# Shaping a nanobody against an Idiomarina DUF3293 protein

The target is a DUF3293 domain-containing protein from Idiomarina, possibly just one domain of it. The site spans two helical stretches and an adjoining loop, and the binder is a 112-residue nanobody.

Target: MDKQLMQAYQATNYVIDTQPPVTVRIGQSARALLKSATAIRSLSIITGYNPRSHRVSDAVNAAAHQRLRTAIHAVPGADIMATSVAQDPNQQWPDERGFLVANLSMEALSVLARGFDQHAVVWMPAPEFIAEVVVVDSSIA

Starting binder: EVQLVESGGGLVQAGGSLRLSCVASGITSKDPFTAWYRQPPGNERDWVATIILGMTKYADSVKGRFTVSRDNAKNTLYLQMNSLEPEDTATYYCWDILLDIWGQGTLVTVSS

Predicted structure:
Amino acid sequence: MDKQLMQAYQATNYVIDTQPPVTVRIGQSARALLKSATAIRSLSIITGYNPRSHRVSDAVNAAAHQRLRTAIHAVPGADIMATSVAQDPNQQWPDERGFLVANLSMEALSVLARGFDQHAVVWMPAPEFIAEVVVVDSSIA
Amino acid sequence: EVQLVESGGGLVQAGGSLRLSCVASGITSKDPFTAWYRQPPGNERDWVATIILGMTKYADSVKGRFTVSRDNAKNTLYLQMNSLEPEDTATYYCWDILLDIWGQGTLVTVSS
Repeated sequence: MDKQLMQAYQATNYVIDTQPPVTVRIGQSARALLKSATAIRSLSIITGYNPRSHRVSDAVNAAAHQRLRTAIHAVPGADIMATSVAQDPNQQWPDERGFLVANLSMEALSVLARGFDQHAVVWMPAPEFIAEVVVVDSSIA
Repeated sequence: EVQLVESGGGLVQAGGSLRLSCVASGITSKDPFTAWYRQPPGNERDWVATIILGMTKYADSVKGRFTVSRDNAKNTLYLQMNSLEPEDTATYYCWDILLDIWGQGTLVTVSS
């Protein structure tokens, strides 16, 4: 992943569809999302939008979004906590919808990201839940 | 292109067992994320079981009776179905969740 793409992830606002909305930024703790504190081992943010960071149509993105929802529901032990929107603060890139997911292992998260051709995901492990960009290799062979 | 082909269906008496297979040709994923669904006659497809990274998940109606497994060397997904009931009668489909590809299905009929 090139340096400019990593910088774009680091600048992104990840708006979580809670009431009120919570914004997650790389390097900051997401503990505010753990309301009544259950035994949550990790939080992650993942999208199916714009695979390999290339814009595709709204219809293609919507279909990928629903397929990703179905895939996450099928992962043992994982729970979708909310939908998310990744927003470019400079509005140079369109909004990307995704999911805030509790308790995906890094391994399962990587399988999903590769299957949806995503270069990176947001990973927020216990106990601090500090948001970090994790680069995943996507391979289709 | 990737294709999924189910086999192993047939007629079986209640209490019996069957083993379904789903063979994938042209698989490109190292870590397949696959599931079994079934469609009873005149009804919608219902989820049965999922396997990813060796982890499995089952619908309540089949838990304890069905076992999903995978042989990566053969690119084959299996569903072992024990203690079959007439309500298990359906066409069984395998689905590769990441590629969004379905097989053509195999019919299982459980007689009372």

All structures and binding effects here are computed, not measured. Numbering is sequential along each chain, not by an antibody scheme. Each trial mutates the template, the best binder so far.

## Trial 1: T56I

Binder Thr56, in CDR2, only grazes target Pro76. What is the expected effect of T56I?

Binding is likely impaired, so the template stays. Isoleucine also just grazes Pro76, while binder Leu53 loses target Ala108 and binder Phe33 gains target Val111. The mutation may shift the loop unhelpfully.

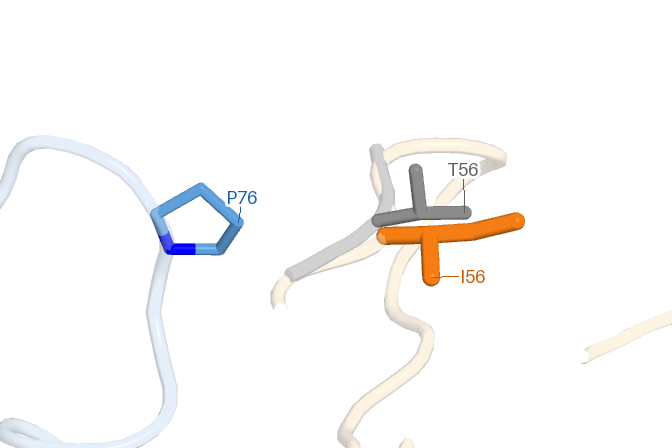
T56I beside target Pro76, with the old side chain gray, the new one orange and target residues blue. The close-ups each come from a single predicted structure, whose polar contacts are dashed; a bond that most other predictions lack is treated as absent in the text.

## Trial 2: T28I

Binder Thr28, in CDR1, has no lasting target contact. Does T28I loosen the hold?

No, the predicted hold is about the same, and the template stays. Isoleucine finds no stable partner either, which probably explains the indifference.

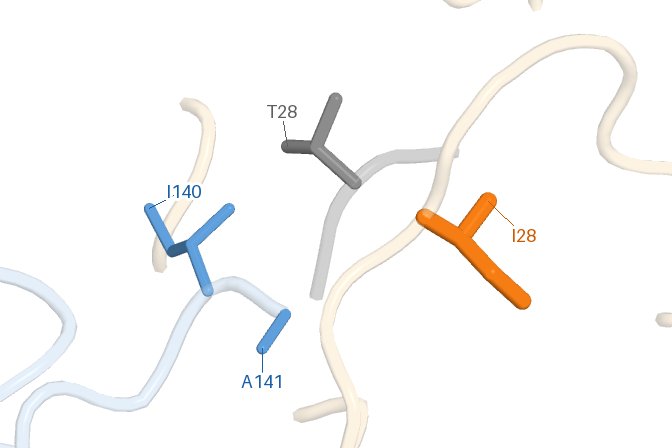
T28I with target Ile140 and Ala141.

## Trial 3: L53K/I97T

CDR2's Leu53 lies against target Glu107, Ala108 and Val111. CDR3's Ile97 touches target Ala71, and its backbone hydrogen-bonds to target Arg67. Would L53K/I97T bind more firmly?

No, less firmly in the model, and neither is kept. Lys53 retains only Val111, and Thr97 loses the hydrogen bond. Small gains at binder Thr50 and Ile52 apparently cannot compensate, though either mutation could be responsible.

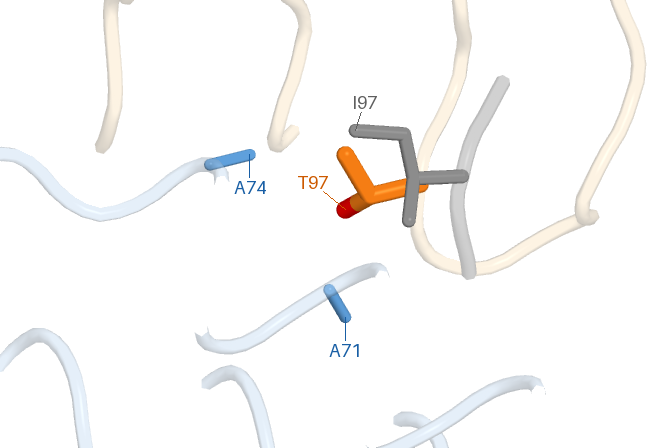
I97T with target Ala71 and Ala74.

## Trial 4: K57S

CDR2's Lys57 hydrogen-bonds to the backbone of target His73 and rests against target Pro76. Does K57S improve or spoil binding?

It spoils predicted binding badly and is dropped. No reliable docking emerges. Serine is probably too short to replace lysine's reach toward the end of this helix.

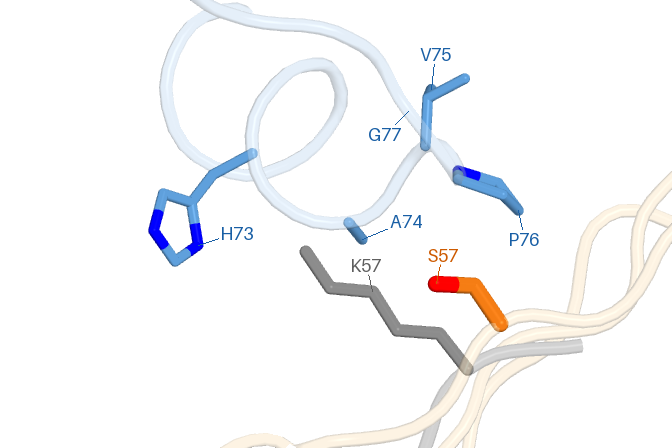
K57S with target residues His73 through Gly77.

## Trial 5: L98Y/D100E

In CDR3, Leu98 touches target Gly115 and hydrogen-bonds through its backbone to target Arg67, which Asp100 also contacts. Does L98Y/D100E help or harm?

It harms predicted binding severely and is discarded. The model cannot place the binder confidently. Tyrosine's hydroxyl may suit the nonpolar surroundings poorly, or glutamate may be too long.

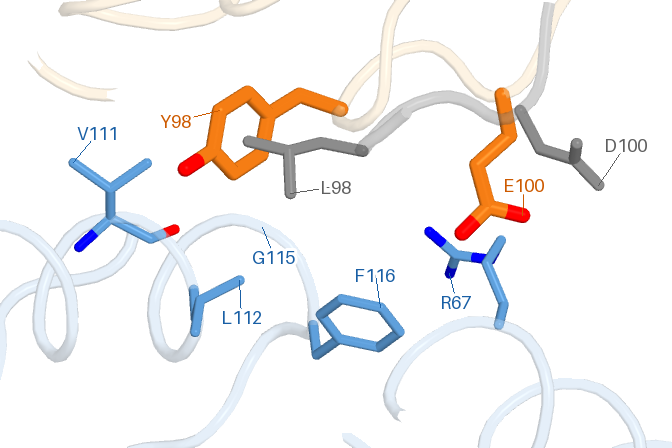
L98Y/D100E overlaid on the template's pose, with target Arg67, Val111, Leu112, Gly115 and Phe116.

## Trial 6: T34Q/L98F

CDR1's Thr34 makes no consistent target contact, while binder Leu98 meets target Arg67 and Gly115. How is T34Q/L98F expected to fare?

Binding is likely improved, and this becomes the template. Phe98 keeps both contacts and adds target Val111, Leu112 and Phe116, while binder Asp100 gains a salt bridge to Arg67. Gln34 stays off the interface, so the ring's nonpolar coverage is the likelier cause, though this pair cannot establish that.

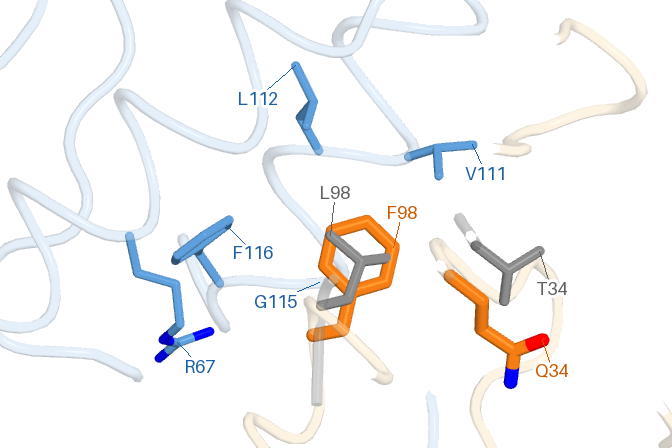
T34Q/L98F with target Arg67, Val111, Leu112, Gly115 and Phe116.

## Trial 7: I97E

Binder Ile97 sits against target Ala71, its backbone bonded to target Arg67. Does I97E weaken the grip?

Yes, the predicted grip is far weaker, and Ile97 stays. No convincing complex forms. Despite the nearby arginine, pressing a charge against alanine probably costs too much lost hydration.

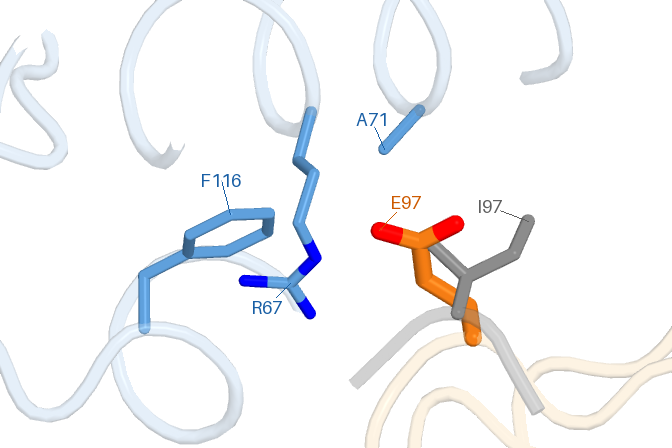
I97E with target Arg67, Ala71 and Phe116.

## Trial 8: F33L/F98L/L99K

CDR1's Phe33 covers target Ala71, Ala74, Val75 and Leu112. Binder Phe98 covers target Val111, Leu112, Gly115 and Phe116, while Leu99 has no regular partner. Would F33L/F98L/L99K hold more firmly?

Yes, more firmly by prediction, and all three enter the template. Leu33 keeps only the alanines, Leu98 gives up Leu112, and Lys99 stays unengaged. Binder Ile52 gains target Val75, but Ile97 loses its hydrogen bond. These contacts do not explain the gain.

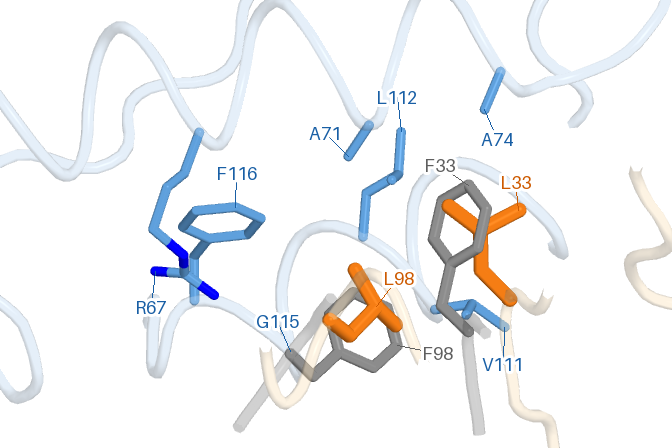
F33L/F98L with target Arg67, Ala71, Ala74, Val111, Leu112, Gly115 and Phe116.

## Trial 9: D31E/L98V

CDR1's Asp31 touches target Val111, and binder Leu98 lies on target Val111, Gly115 and Phe116. Is D31E/L98V likely to improve or spoil binding?

It is predicted to spoil it greatly, and the template stands. Glu31 forms a salt bridge with target Arg114, but Val98 loses Val111 and Phe116. The charge pair seemingly cannot offset that lost packing.

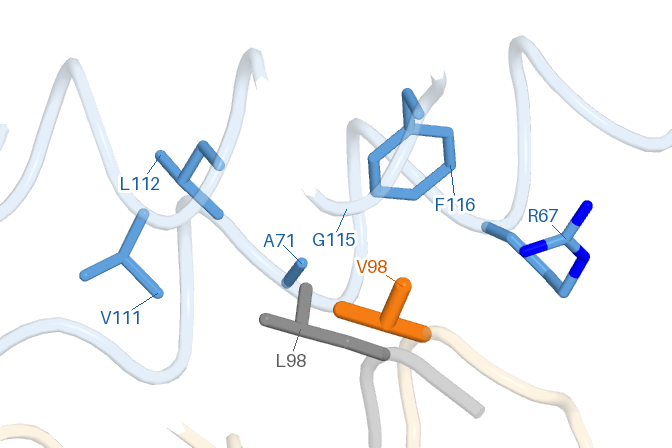
L98V with target Arg67, Ala71, Val111, Leu112, Gly115 and Phe116.

## Trial 10: T50V/I52V

In CDR2, Thr50 touches target Ala74, and Ile52 spans target Val75 and Val111. Is T50V/I52V a help or a harm?

Neither, really, in the prediction, so the template stays. Val50 keeps Ala74, and Val52 keeps Val75 but loses Val111. Both substitutions roughly preserve shape, which may be why they are tolerated.

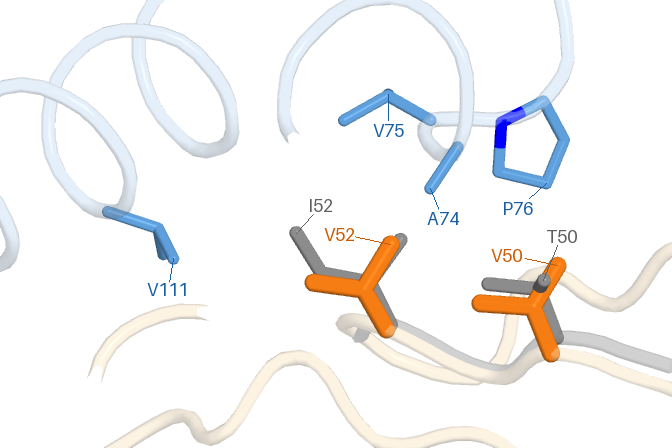
T50V/I52V with target Ala74, Val75, Pro76 and Val111.

## Trial 11: L33V/L98S

Binder Leu33 rests on target Ala71 and Ala74, and Leu98 on target Val111, Gly115 and Phe116. What should we expect from L33V/L98S?

Binding is likely impaired, and both are dropped. Val33 merely brushes the target, Ser98 loses Val111, and binder Lys57 leaves target Pro76. The smaller side chains probably leave the surface underfilled, despite a few gains elsewhere.

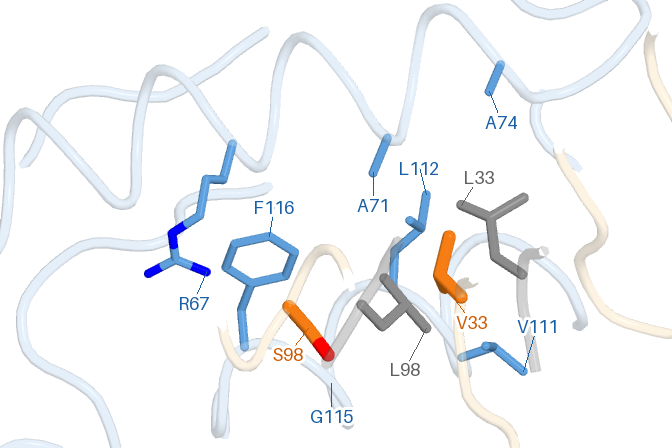
L33V/L98S with target Arg67, Ala71, Ala74, Val111, Leu112, Gly115 and Phe116.

## Trial 12: I52W/K57Y/I97Q

Binder Ile52 contacts target Val75 and Val111, Lys57 contacts target His73 and Pro76, and Ile97 contacts target Ala71. Does I52W/K57Y/I97Q reduce the hold?

Yes, drastically in the model, and none is kept. No trustworthy pose remains. Tryptophan may crowd the site, but positions 57 and 97 have each proved sensitive alone, so the cause is unclear.

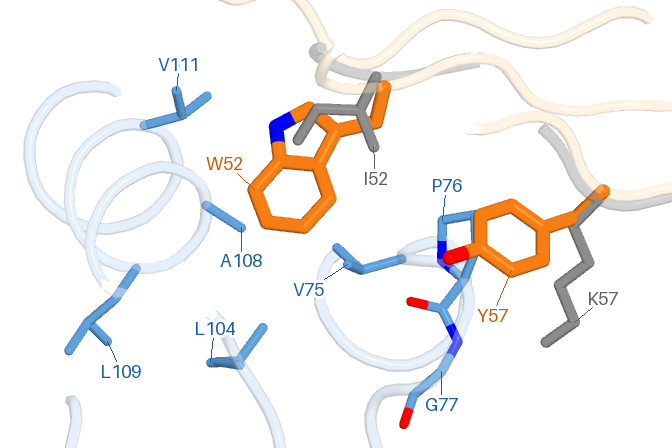
I52W/K57Y overlaid on the template's pose, with target Val75, Pro76, Ala108, Val111 and their neighbors.

## Trial 13: L53Q/M55K/T56M

In CDR2, Leu53 meets target Glu107, Ala108 and Val111, Met55 leans on target Pro76, and Thr56 skims it. Would L53Q/M55K/T56M bind more firmly?

No, far less firmly by prediction, so the template stands. All three new side chains make only glancing contact, and binder Leu33, Ile52 and Leu98 each lose a partner. Polar groups at 53 and 55 may loosen the loop's nonpolar packing.

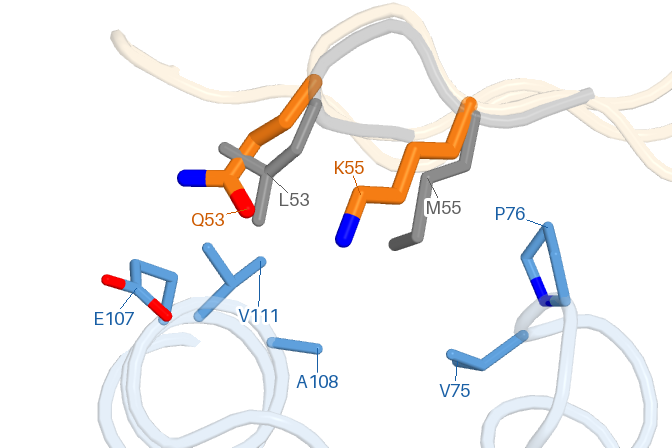
L53Q/M55K with target Val75, Pro76, Glu107, Ala108 and Val111.

## Trial 14: L33V/Q34M/M55L

Binder Leu33 touches target Ala71 and Ala74, Gln34 has no steady partner, and Met55 touches target Pro76. Does L33V/Q34M/M55L tend to strengthen or weaken the hold?

Seemingly neither: predicted binding is similar, and the template stays. Val33 makes only light contact, Met34 remains unengaged, and Leu55 preserves the Pro76 packing. Binder Ile52 and Leu98 lose target Val111, perhaps balanced by Trp95 and Ile97 regaining target Arg67.

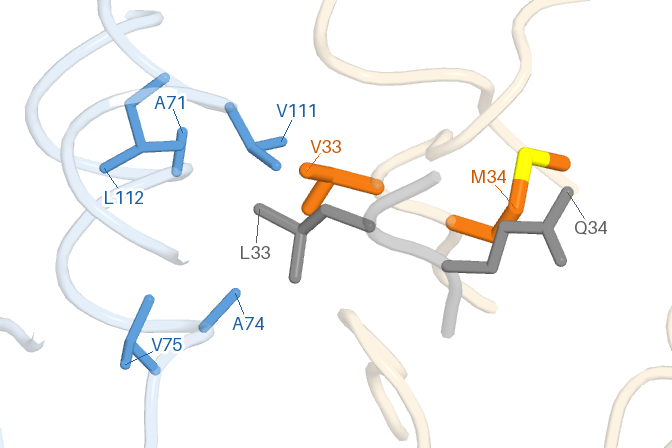
L33V/Q34M with target Ala71, Ala74, Val75, Val111 and Leu112.

## Trial 15: L33V/K57T/I97R

Binder Leu33 and Ile97 share target Ala71, and Lys57 bonds to the backbone of target His73. Does L33V/K57T/I97R help or harm?

It does great harm to predicted binding and is set aside. The binder finds no dependable placement. Since trial 14 tolerates Val33, shortening Lys57 and charging position 97 are the stronger suspects.

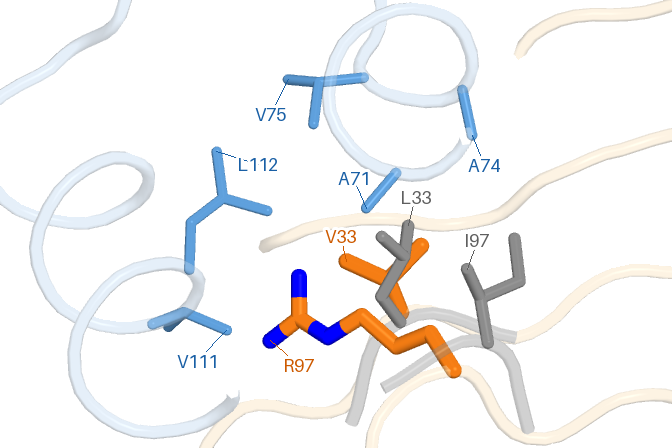
L33V/I97R overlaid on the template's pose, with target Ala71, Ala74, Val75, Val111 and Leu112.

## Trial 16: L98F

Binder Leu98 lies on target Val111, Gly115 and Phe116, its backbone bonded to target Arg67. What is the expected outcome of L98F alone?

Binding is likely improved, giving a new template. Phe98 adds target Leu112, and binder Ile97 regains its hydrogen bond to Arg67 while leaving Ala71. The flat ring probably fills the space that glycine leaves open. This also suggests that trial 8 gains through F33L, L99K or both.

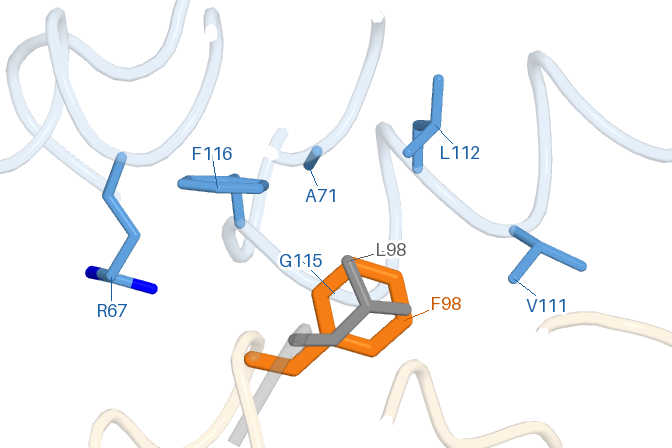
L98F with target Arg67, Ala71, Val111, Leu112, Gly115 and Phe116.

## Trial 17: L53F/F98I

Binder Leu53 contacts target Glu107, Ala108 and Val111, while Phe98 covers target Val111, Leu112, Gly115 and Phe116. Does L53F/F98I loosen the hold?

Yes, the computed hold is much looser, and neither is kept. Phe53 loses Ala108, and Ile98 packs only against Gly115. This echoes Val98, hinting that branching next to the backbone fits poorly here, although neither is tested alone.

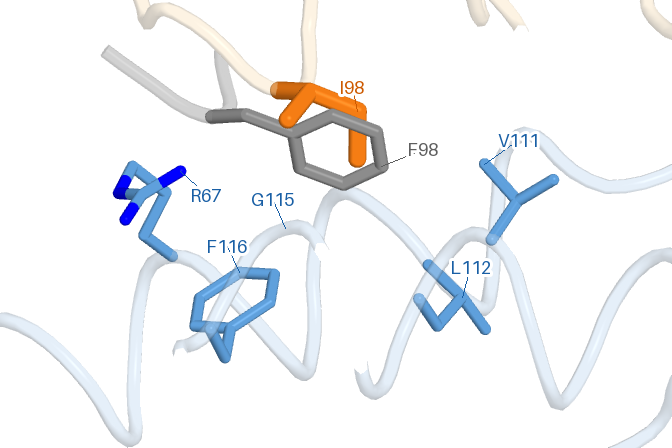
F98I with target Arg67, Val111, Leu112, Gly115 and Phe116.

## What this target wants

The best design, from trial 16, carries F33L/T34Q/L98F/L99K. Its modelled interface is confident, and its predicted binding is far better than the starting binder's.

Final binder: EVQLVESGGGLVQAGGSLRLSCVASGITSKDPLQAWYRQPPGNERDWVATIILGMTKYADSVKGRFTVSRDNAKNTLYLQMNSLEPEDTATYYCWDIFKDIWGQGTLVTVSS

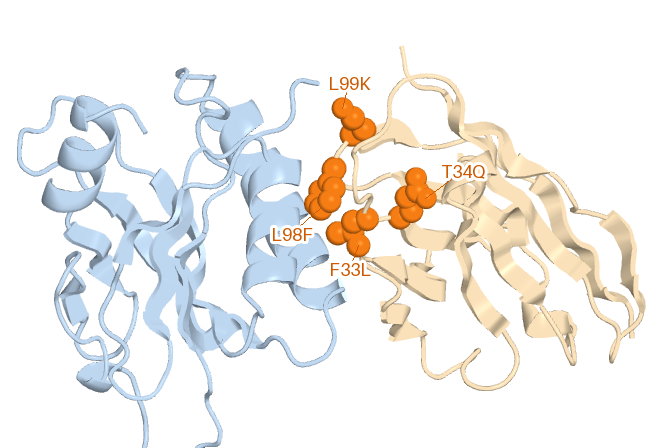
The final complex, with the target pale blue, the binder pale orange and the changed side chains as orange spheres.

The predictions favor phenylalanine at binder position 98, covering target Val111, Leu112, Gly115 and Phe116, with leucine second. They favor keeping Lys57, which reaches the backbone of target His73, and a nonpolar Ile97. Target Arg67 is held by the backbones of binder residues 97 and 98, packing from Trp95 and a salt bridge from Asp100.

Elsewhere, modest nonpolar side chains fare best: binder Leu33 on target Ala71 and Ala74, isoleucine or valine at 52 on target Val75, Leu53 across target Glu107, Ala108 and Val111, and methionine or leucine at 55 on target Pro76.

The predictions argue most directly against shortening Lys57, charging position 97 and putting isoleucine at 56. On weaker evidence from combined mutations, they also disfavor polar residues at 53 and 55, aromatic rings at 52 and 53, and valine, isoleucine, serine or tyrosine at 98.